Minibinder edits against large ribosomal subunit protein uL13

A phenylalanine, flanked by isoleucines and a valine, marked the site on the target, large ribosomal subunit protein uL13. Lysines and arginines ringed this nonpolar patch. All structures and binding effects described here were predicted by computation, and none was measured.

Target sequence: MTTYSPKLKDIKREWHLVDLKARILGRVASEIAQLLIGKHKVYYVSHLDCGDYVVCLNASKIKVSGGKEDKKIYYRHSGYPGGLKEVTFRQQMEKNPRKIIEMAIKNMLPKNKLRDKRMARLKVFSGQNHNFEDKFSSKKNKKENKEDKKVKKNK

Starting binder, 68 residues: GEEEDKLMNLYVKFMIINEEYLEKGLYSKEEMYRIADSLAQEGLDMGLSEERVQQMLSNMKEMVDEEQ

Folding the sequences together gives this model.
Amino acid sequence: MTTYSPKLKDIKREWHLVDLKARILGRVASEIAQLLIGKHKVYYVSHLDCGDYVVCLNASKIKVSGGKEDKKIYYRHSGYPGGLKEVTFRQQMEKNPRKIIEMAIKNMLPKNKLRDKRMARLKVFSGQNHNFEDKFSSKKNKKENKEDKKVKKNK
Amino acid sequence: GEEEDKLMNLYVKFMIINEEYLEKGLYSKEEMYRIADSLAQEGLDMGLSEERVQQMLSNMKEMVDEEQ
Repeated sequence: MTTYSPKLKDIKREWHLVDLKARILGRVASEIAQLLIGKHKVYYVSHLDCGDYVVCLNASKIKVSGGKEDKKIYYRHSGYPGGLKEVTFRQQMEKNPRKIIEMAIKNMLPKNKLRDKRMARLKVFSGQNHNFEDKFSSKKNKKENKEDKKVKKNK
Repeated sequence: GEEEDKLMNLYVKFMIINEEYLEKGLYSKEEMYRIADSLAQEGLDMGLSEERVQQMLSNMKEMVDEEQ
């Protein structure tokens, strides 16, 4: 007979859907990071991976503080002839929003052994379409789940 | 708050420059490190927390290292 510590075994990971349209990147990234860490949970402890899954929609529609989406960004470096480049935040977000959002959120996570696991639970989509509909339609798929835990554990 | 927003804006600027680097081959890894140092100094000049600026700088350099 195996003795359990229910608190160690009772960490349940929920799924959150976050619409990034018109949200400010720095603020929403902090909110998402808290969900990935699990700090919103009453039983949070720092040595256990308490985090949840987060699905982000409309990543290409996110905004930055100060309304700088259309400001040109350039940097000139004397080591490269013709190295000046002009690009806007909006242009870059239309090309590669997933990477920029992921790196912004990663910047908000503590640099520890849990960071990669936390980042793996982040799913970023540039539009509204995602492939996790079954995680958000739980009423139909969860009616049998209350007995499932006992059956699987007895194997 | 406003410090977090300012840090993120600097970090985003770095991310955008780095994507142009990768797409166009404009900078070496060493050049990207110098750009990261320059943005970190810009943050210090704005009065942002030295601890937070150093954390951001470390994350910038990690980004370059992971993308090769």

The binder had three helices. Helix 1 laid Val12, Met15 and Ile16 across the target's Phe89 and its surroundings, helix 2 reached target Tyr75 and His77, and helix 3 set glutamates against the basic rim. Each step edited the current lead, initially this starting binder, and was compared with it.

The first step, Y27F with N59V, made the binder less likely to bind, by the model. Loop residue Phe27 gained packing on target Tyr75 and His77. In helix 3, however, Asn59 had hydrogen-bonded to target Asn107 and Lys111, and valine kept only the packing on Asn107. Losing those bonds may have outweighed the new contact, and the pair was dropped.

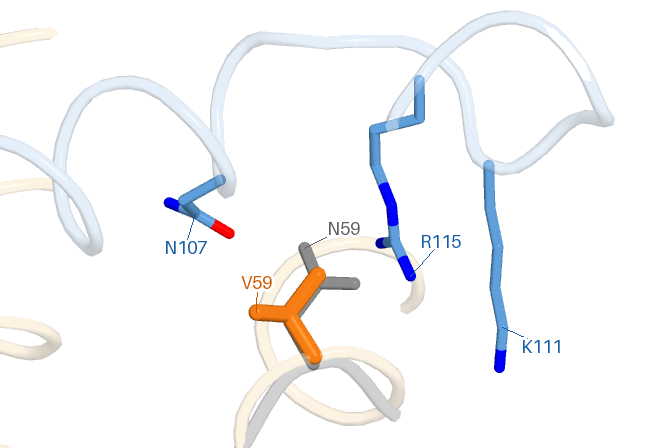
N59V near target Asn107, Lys111 and Arg115, with the old side chain gray, the new one orange and target residues blue. The close-ups each come from a single predicted structure, whose polar contacts are dashed; the description keeps to bonds found in a majority of the models.

Y21E with Y27F raised the modelled likelihood of binding. Tyr21 in helix 1 had made no lasting contact, whereas Glu21 packed against target Tyr75 and His77 and hydrogen-bonded to both. Phe27 found no stable partner this time, so the glutamate, a good acceptor for these polar rings, seemed the likelier cause. Binder Ile16 also gained target Ile100, while binder Met8 lost target Leu25. Both edits were carried forward in the current lead.

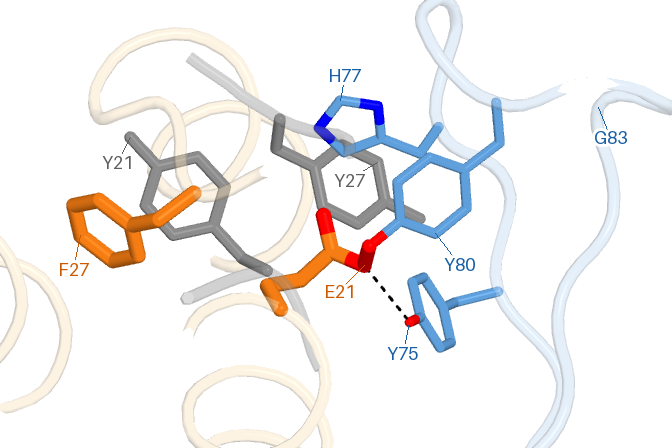
Y21E and Y27F with target Tyr75, His77 and Tyr80.

With M8F and E20L, both in helix 1, the model judged binding far less likely and could not place the binder reliably. Met8 had rested on target Gly26, while Glu20 had packed on target Val87 and hydrogen-bonded to Gln92. Leucine cannot make that bond, but the loss could not be assigned to either edit.

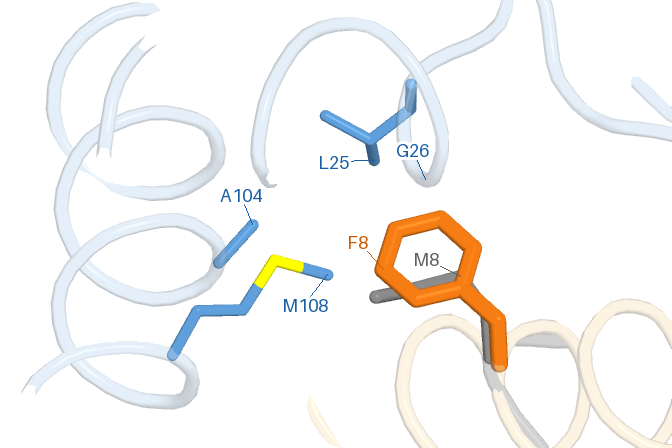
M8F, laid onto the earlier design's pose, near target Leu25, Gly26, Ala104 and Met108.

I16K with E20K left the binder much less likely to bind, by the model, and no dependable complex emerged. Ile16 had sat amid target Ile73, Val87, Phe89, Gln92 and Ile100. A lysine there would bury a charge among mostly nonpolar groups, and replacing Glu20 added more positive charge facing an already basic target.

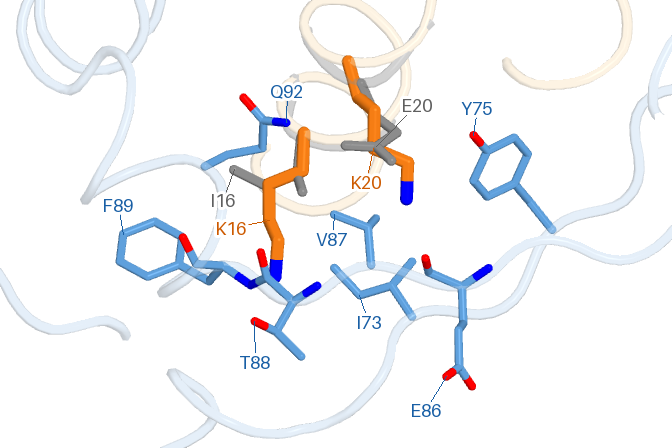
I16K and E20K, laid onto the earlier design's pose, near target Ile73, Val87, Phe89 and Gln92.

After L22P and E66G, predicted binding became far less likely. Leu22 had only grazed target Lys99, but proline tends to break a helix. Glu66 in helix 3 had formed salt bridges with target Lys106 and Arg115, which glycine could not replace. Binder Glu21 also lost its bond to target Tyr75. A disturbed helix, the missing charge or both may have been responsible.

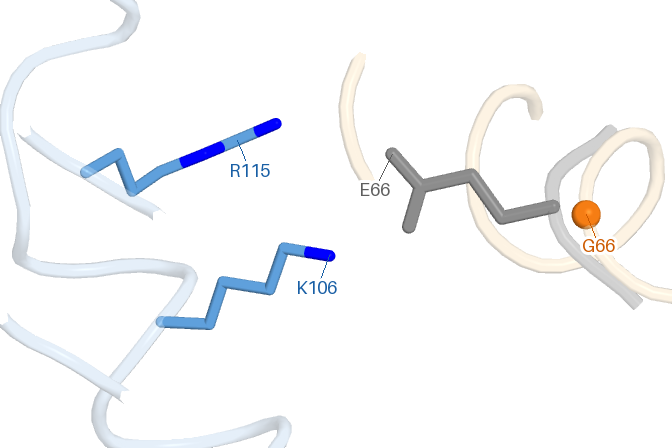
E66G beside target Lys106 and Arg115.

M15E with E20W sharply lowered the modelled chance of binding. Met15 in helix 1 had covered target Ile100, Met103 and Ala104, a nonpolar surface ill suited to a carboxylate, and Glu15 touched only Ile100. Trp20 packed on target Lys85 and Val87 but lacked the bond to Gln92. The binder also shifted on the target, suggesting a poorer overall fit.

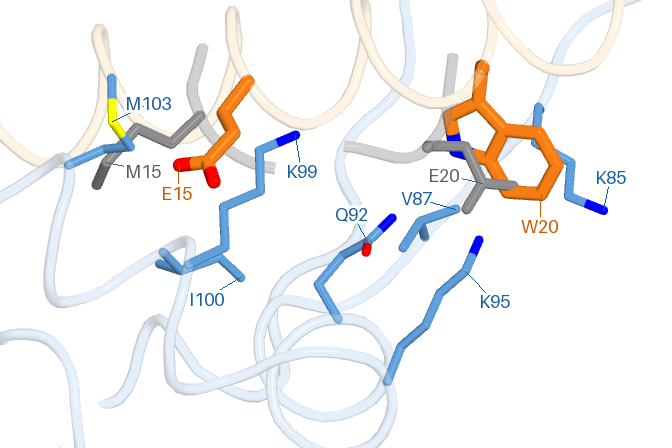
E20W and M15E with target Lys85, Val87, Gln92, Ile100 and Met103.

The E21R and S28N variant was less likely to bind, by the model. Arg21 still packed on target Tyr75 and bonded to the backbone of Arg76, but gave up the glutamate's hydrogen bonds to Tyr75 and His77. Loop residue Asn28 merely brushed target Ser78. This fitted a preference for an acceptor at position 21, though it did not prove one.

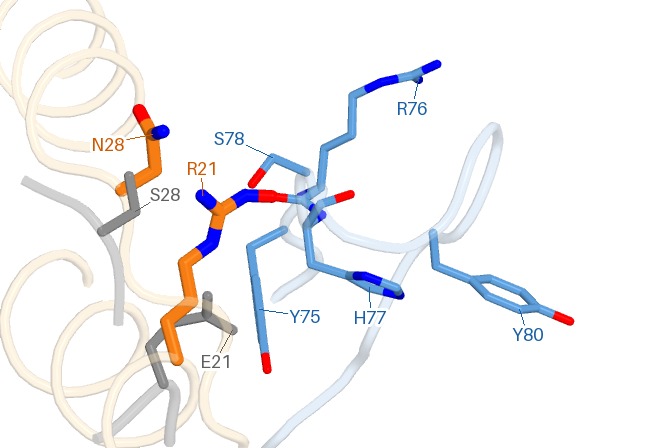
E21R and S28N near target Tyr75, Arg76, His77 and Ser78.

I16F with N18Q made binding much less likely in the model. Phe16 kept most of the isoleucine's partners and reached target Met93, but let go of Val87, while binder Val12 lost target Phe89. Position 18, also in helix 1, had no steady contact in either form. The ring may have been too bulky for the patch, displacing its neighbor.

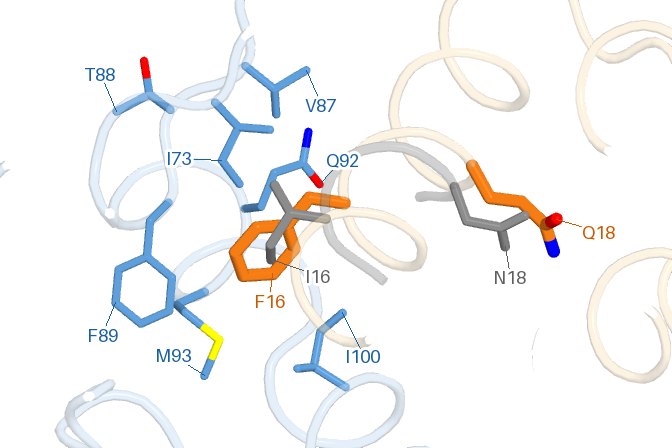
I16F and N18Q with target Ile73, Val87, Phe89, Met93 and Ile100.

E20K paired with R34H brought a large fall in the predicted likelihood of binding. Lys20 lost the contacts with target Val87 and Gln92 and lay near target Lys95, where like charges probably repelled. In helix 2, Arg34 had hydrogen-bonded to the backbone of target Arg76, and the shorter histidine made no lasting contact.

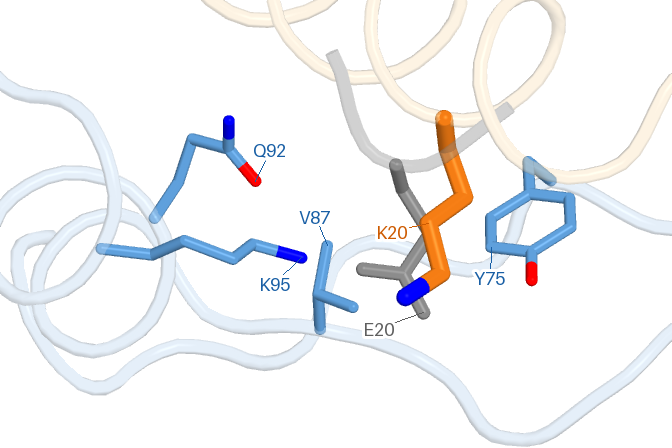
E20K near target Tyr75, Val87, Gln92 and Lys95.

By the model, E23R with E67Q was less likely to bind than the current lead. Glu23 in helix 1 had hydrogen-bonded to target Gln92 and formed a salt bridge with Lys95, whereas arginine put a positive charge beside that lysine. In helix 3, neutral Gln67 gave up the salt bridge to target Lys99. Both edits removed a charge pairing, which plausibly explained the decline.

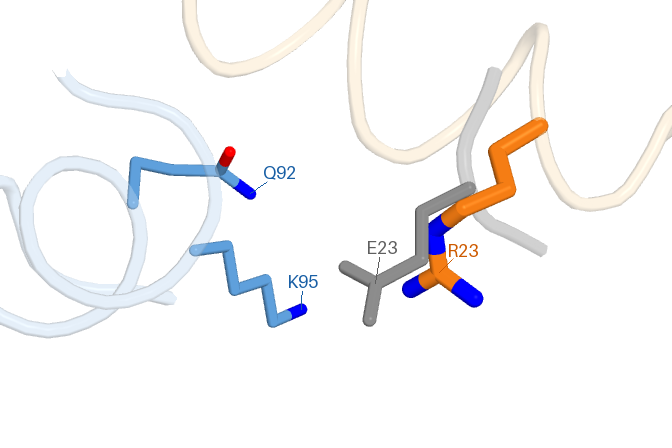
E23R beside target Gln92 and Lys95.

E23Y with E66M cut the modelled likelihood of binding steeply. Tyr23 held no steady contact, and Met66 only skimmed target Lys106 and Arg115, the glutamate's former salt-bridge partners. Binder Glu20 took over the pairing with target Lys95 but left Val87. Uncharged side chains appeared to be poor substitutes along this rim.

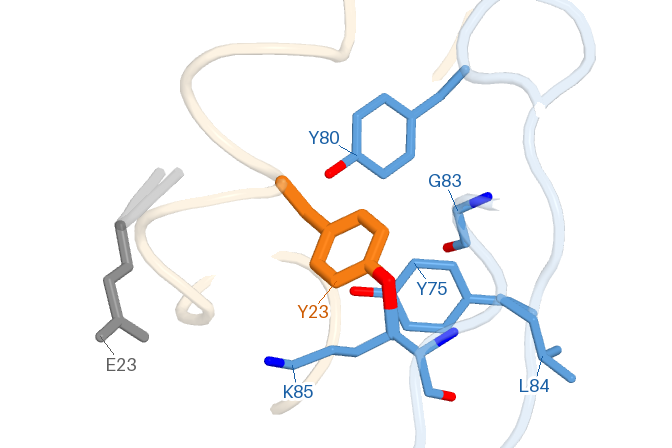
E23Y, with the old binder laid onto the new pose, near target Tyr75, Tyr80 and Lys85.

For K13M with N59H, the model found binding far less likely and gave no trustworthy arrangement. Lys13 in helix 1 had packed on target Ile73, a role methionine could in principle fill. Suspicion therefore leaned toward the histidine ring, which might not reproduce the hydrogen bonds from Asn59 to target Asn107 and Lys111.

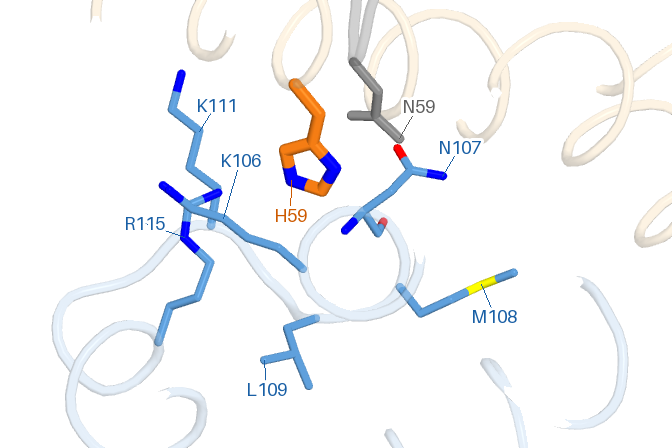
N59H near target Lys106, Asn107, Lys111 and Arg115.

M15F with N59H was likewise far less likely to bind, by the model, and its placement was uncertain. A rigid ring might fit target Ile100, Met103 and Ala104 less well than flexible Met15 had. Because N59H had already appeared in a large loss, this step said little about phenylalanine itself.

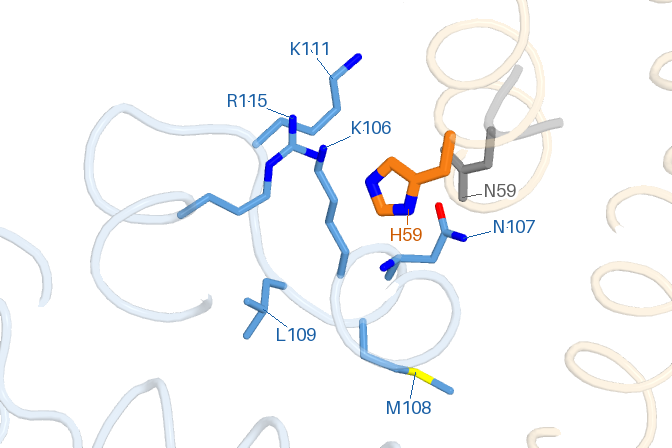
N59H with target Asn107, Met108, Leu109 and Lys111.

Y11F with I16K greatly reduced the predicted chance of binding, leaving no reliable complex to inspect. Tyr11 in helix 1 had packed on target Asn107, and phenylalanine removed only its hydroxyl. The more probable cause was again a lysine in the nonpolar patch around target Phe89.

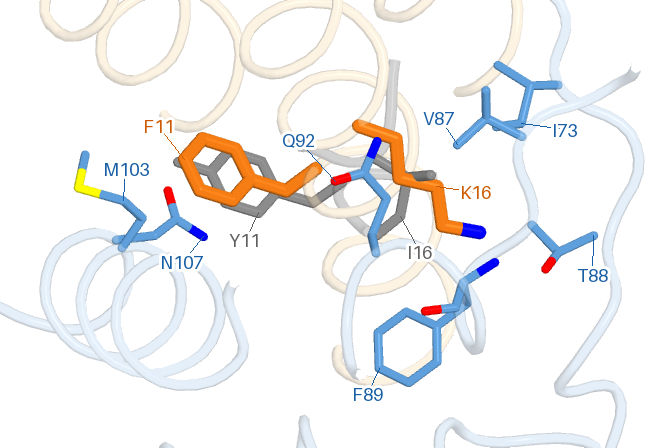
I16K and Y11F near target Ile73, Val87, Phe89 and Asn107.

Y11Q with L26H left the binder about as likely to bind as before, by the model. Gln11 swapped packing on target Asn107 for a hydrogen bond. In the loop, His26 kept the leucine's packing on target Tyr80, bonded to it, and made a backbone hydrogen bond to His77. Binder Asn59 lost its bond to target Asn107 and binder Ile35 left target Tyr75, so gains and losses may have cancelled. The current lead stayed.

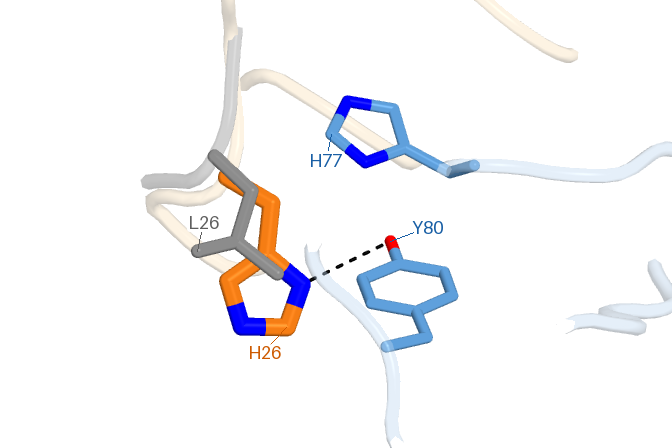
L26H beside target His77 and Tyr80.

Y11K with R34H made the binder far less likely to bind in the model, which settled on no credible position for it. Lysine replaced the ring that had rested on target Asn107 and added positive charge near a basic surface. Histidine removed the arginine that had reached the backbone of target Arg76. Either could have contributed.

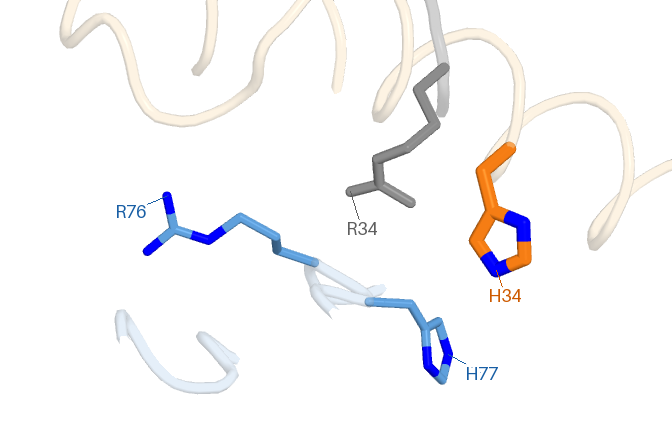
R34H near target Arg76 and His77.

M8F with E31S made binding more likely, by the model. Where Met8 had touched only target Gly26, Phe8 packed on Leu25, Gly26, Ala104 and Met108, apparently filling a nonpolar hollow. In helix 2, Ser31 gave up the glutamate's packing on target His77 and its bond to Ser78, and only brushed them. The contacts pointed to the ring as the benefit, though it was never tested alone, and suggested that the earlier loss with M8F came from E20L or from that combination. Both edits were kept.

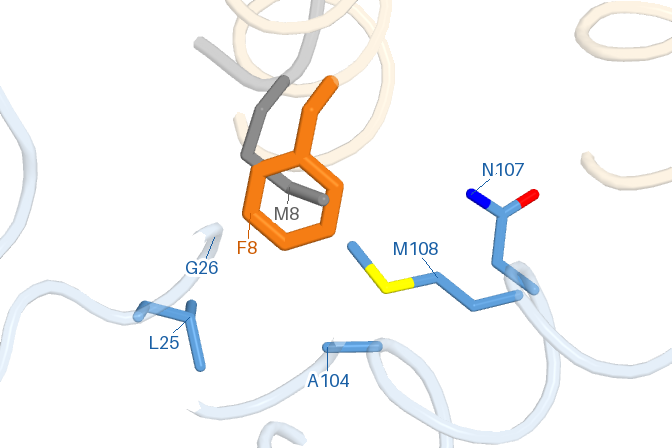
M8F with target Leu25, Gly26, Ala104 and Met108.

This design, carrying M8F, Y21E, Y27F and E31S, was the best overall. It had a confidently predicted interface and was far more likely to bind than the start, by the model.

Final binder: GEEEDKLFNLYVKFMIINEEELEKGLFSKESMYRIADSLAQEGLDMGLSEERVQQMLSNMKEMVDEEQ

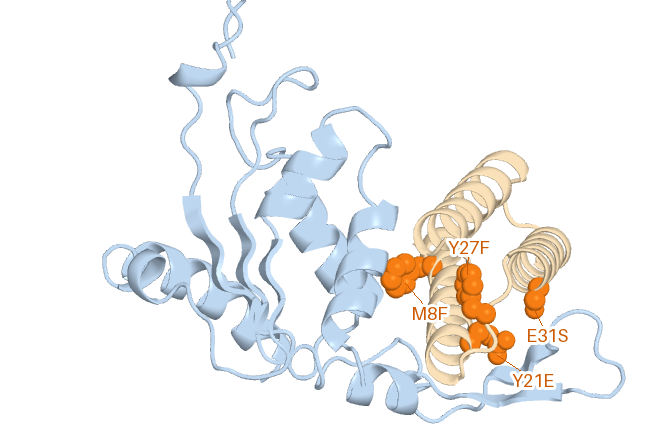
The final complex, with the target pale blue, the binder pale orange and side chains that differ from the start as orange spheres.

The predictions favored a nonpolar stripe along binder helix 1: phenylalanine at 8 against target Leu25, Ala104 and Met108, valine at 12 and isoleucine at 16 against Phe89, and methionine at 15 over Ile100 and Met103. Around it they favored glutamates, at 20 for target Gln92, 21 for Tyr75 and His77, 23 for Lys95, 19 and 67 for Lys99, 62 for Lys111 and Arg115, and 66 for Lys106. Asparagine at binder position 59 suited target Asn107 and Lys111.

They disfavored charge at binder positions 15 and 16, a large ring at 16, positive residues facing the basic rim, replacement of Glu20, Arg34 or Asn59, and proline or glycine within the helices. Since every edit was tested in a pair, each of these preferences remained an inference.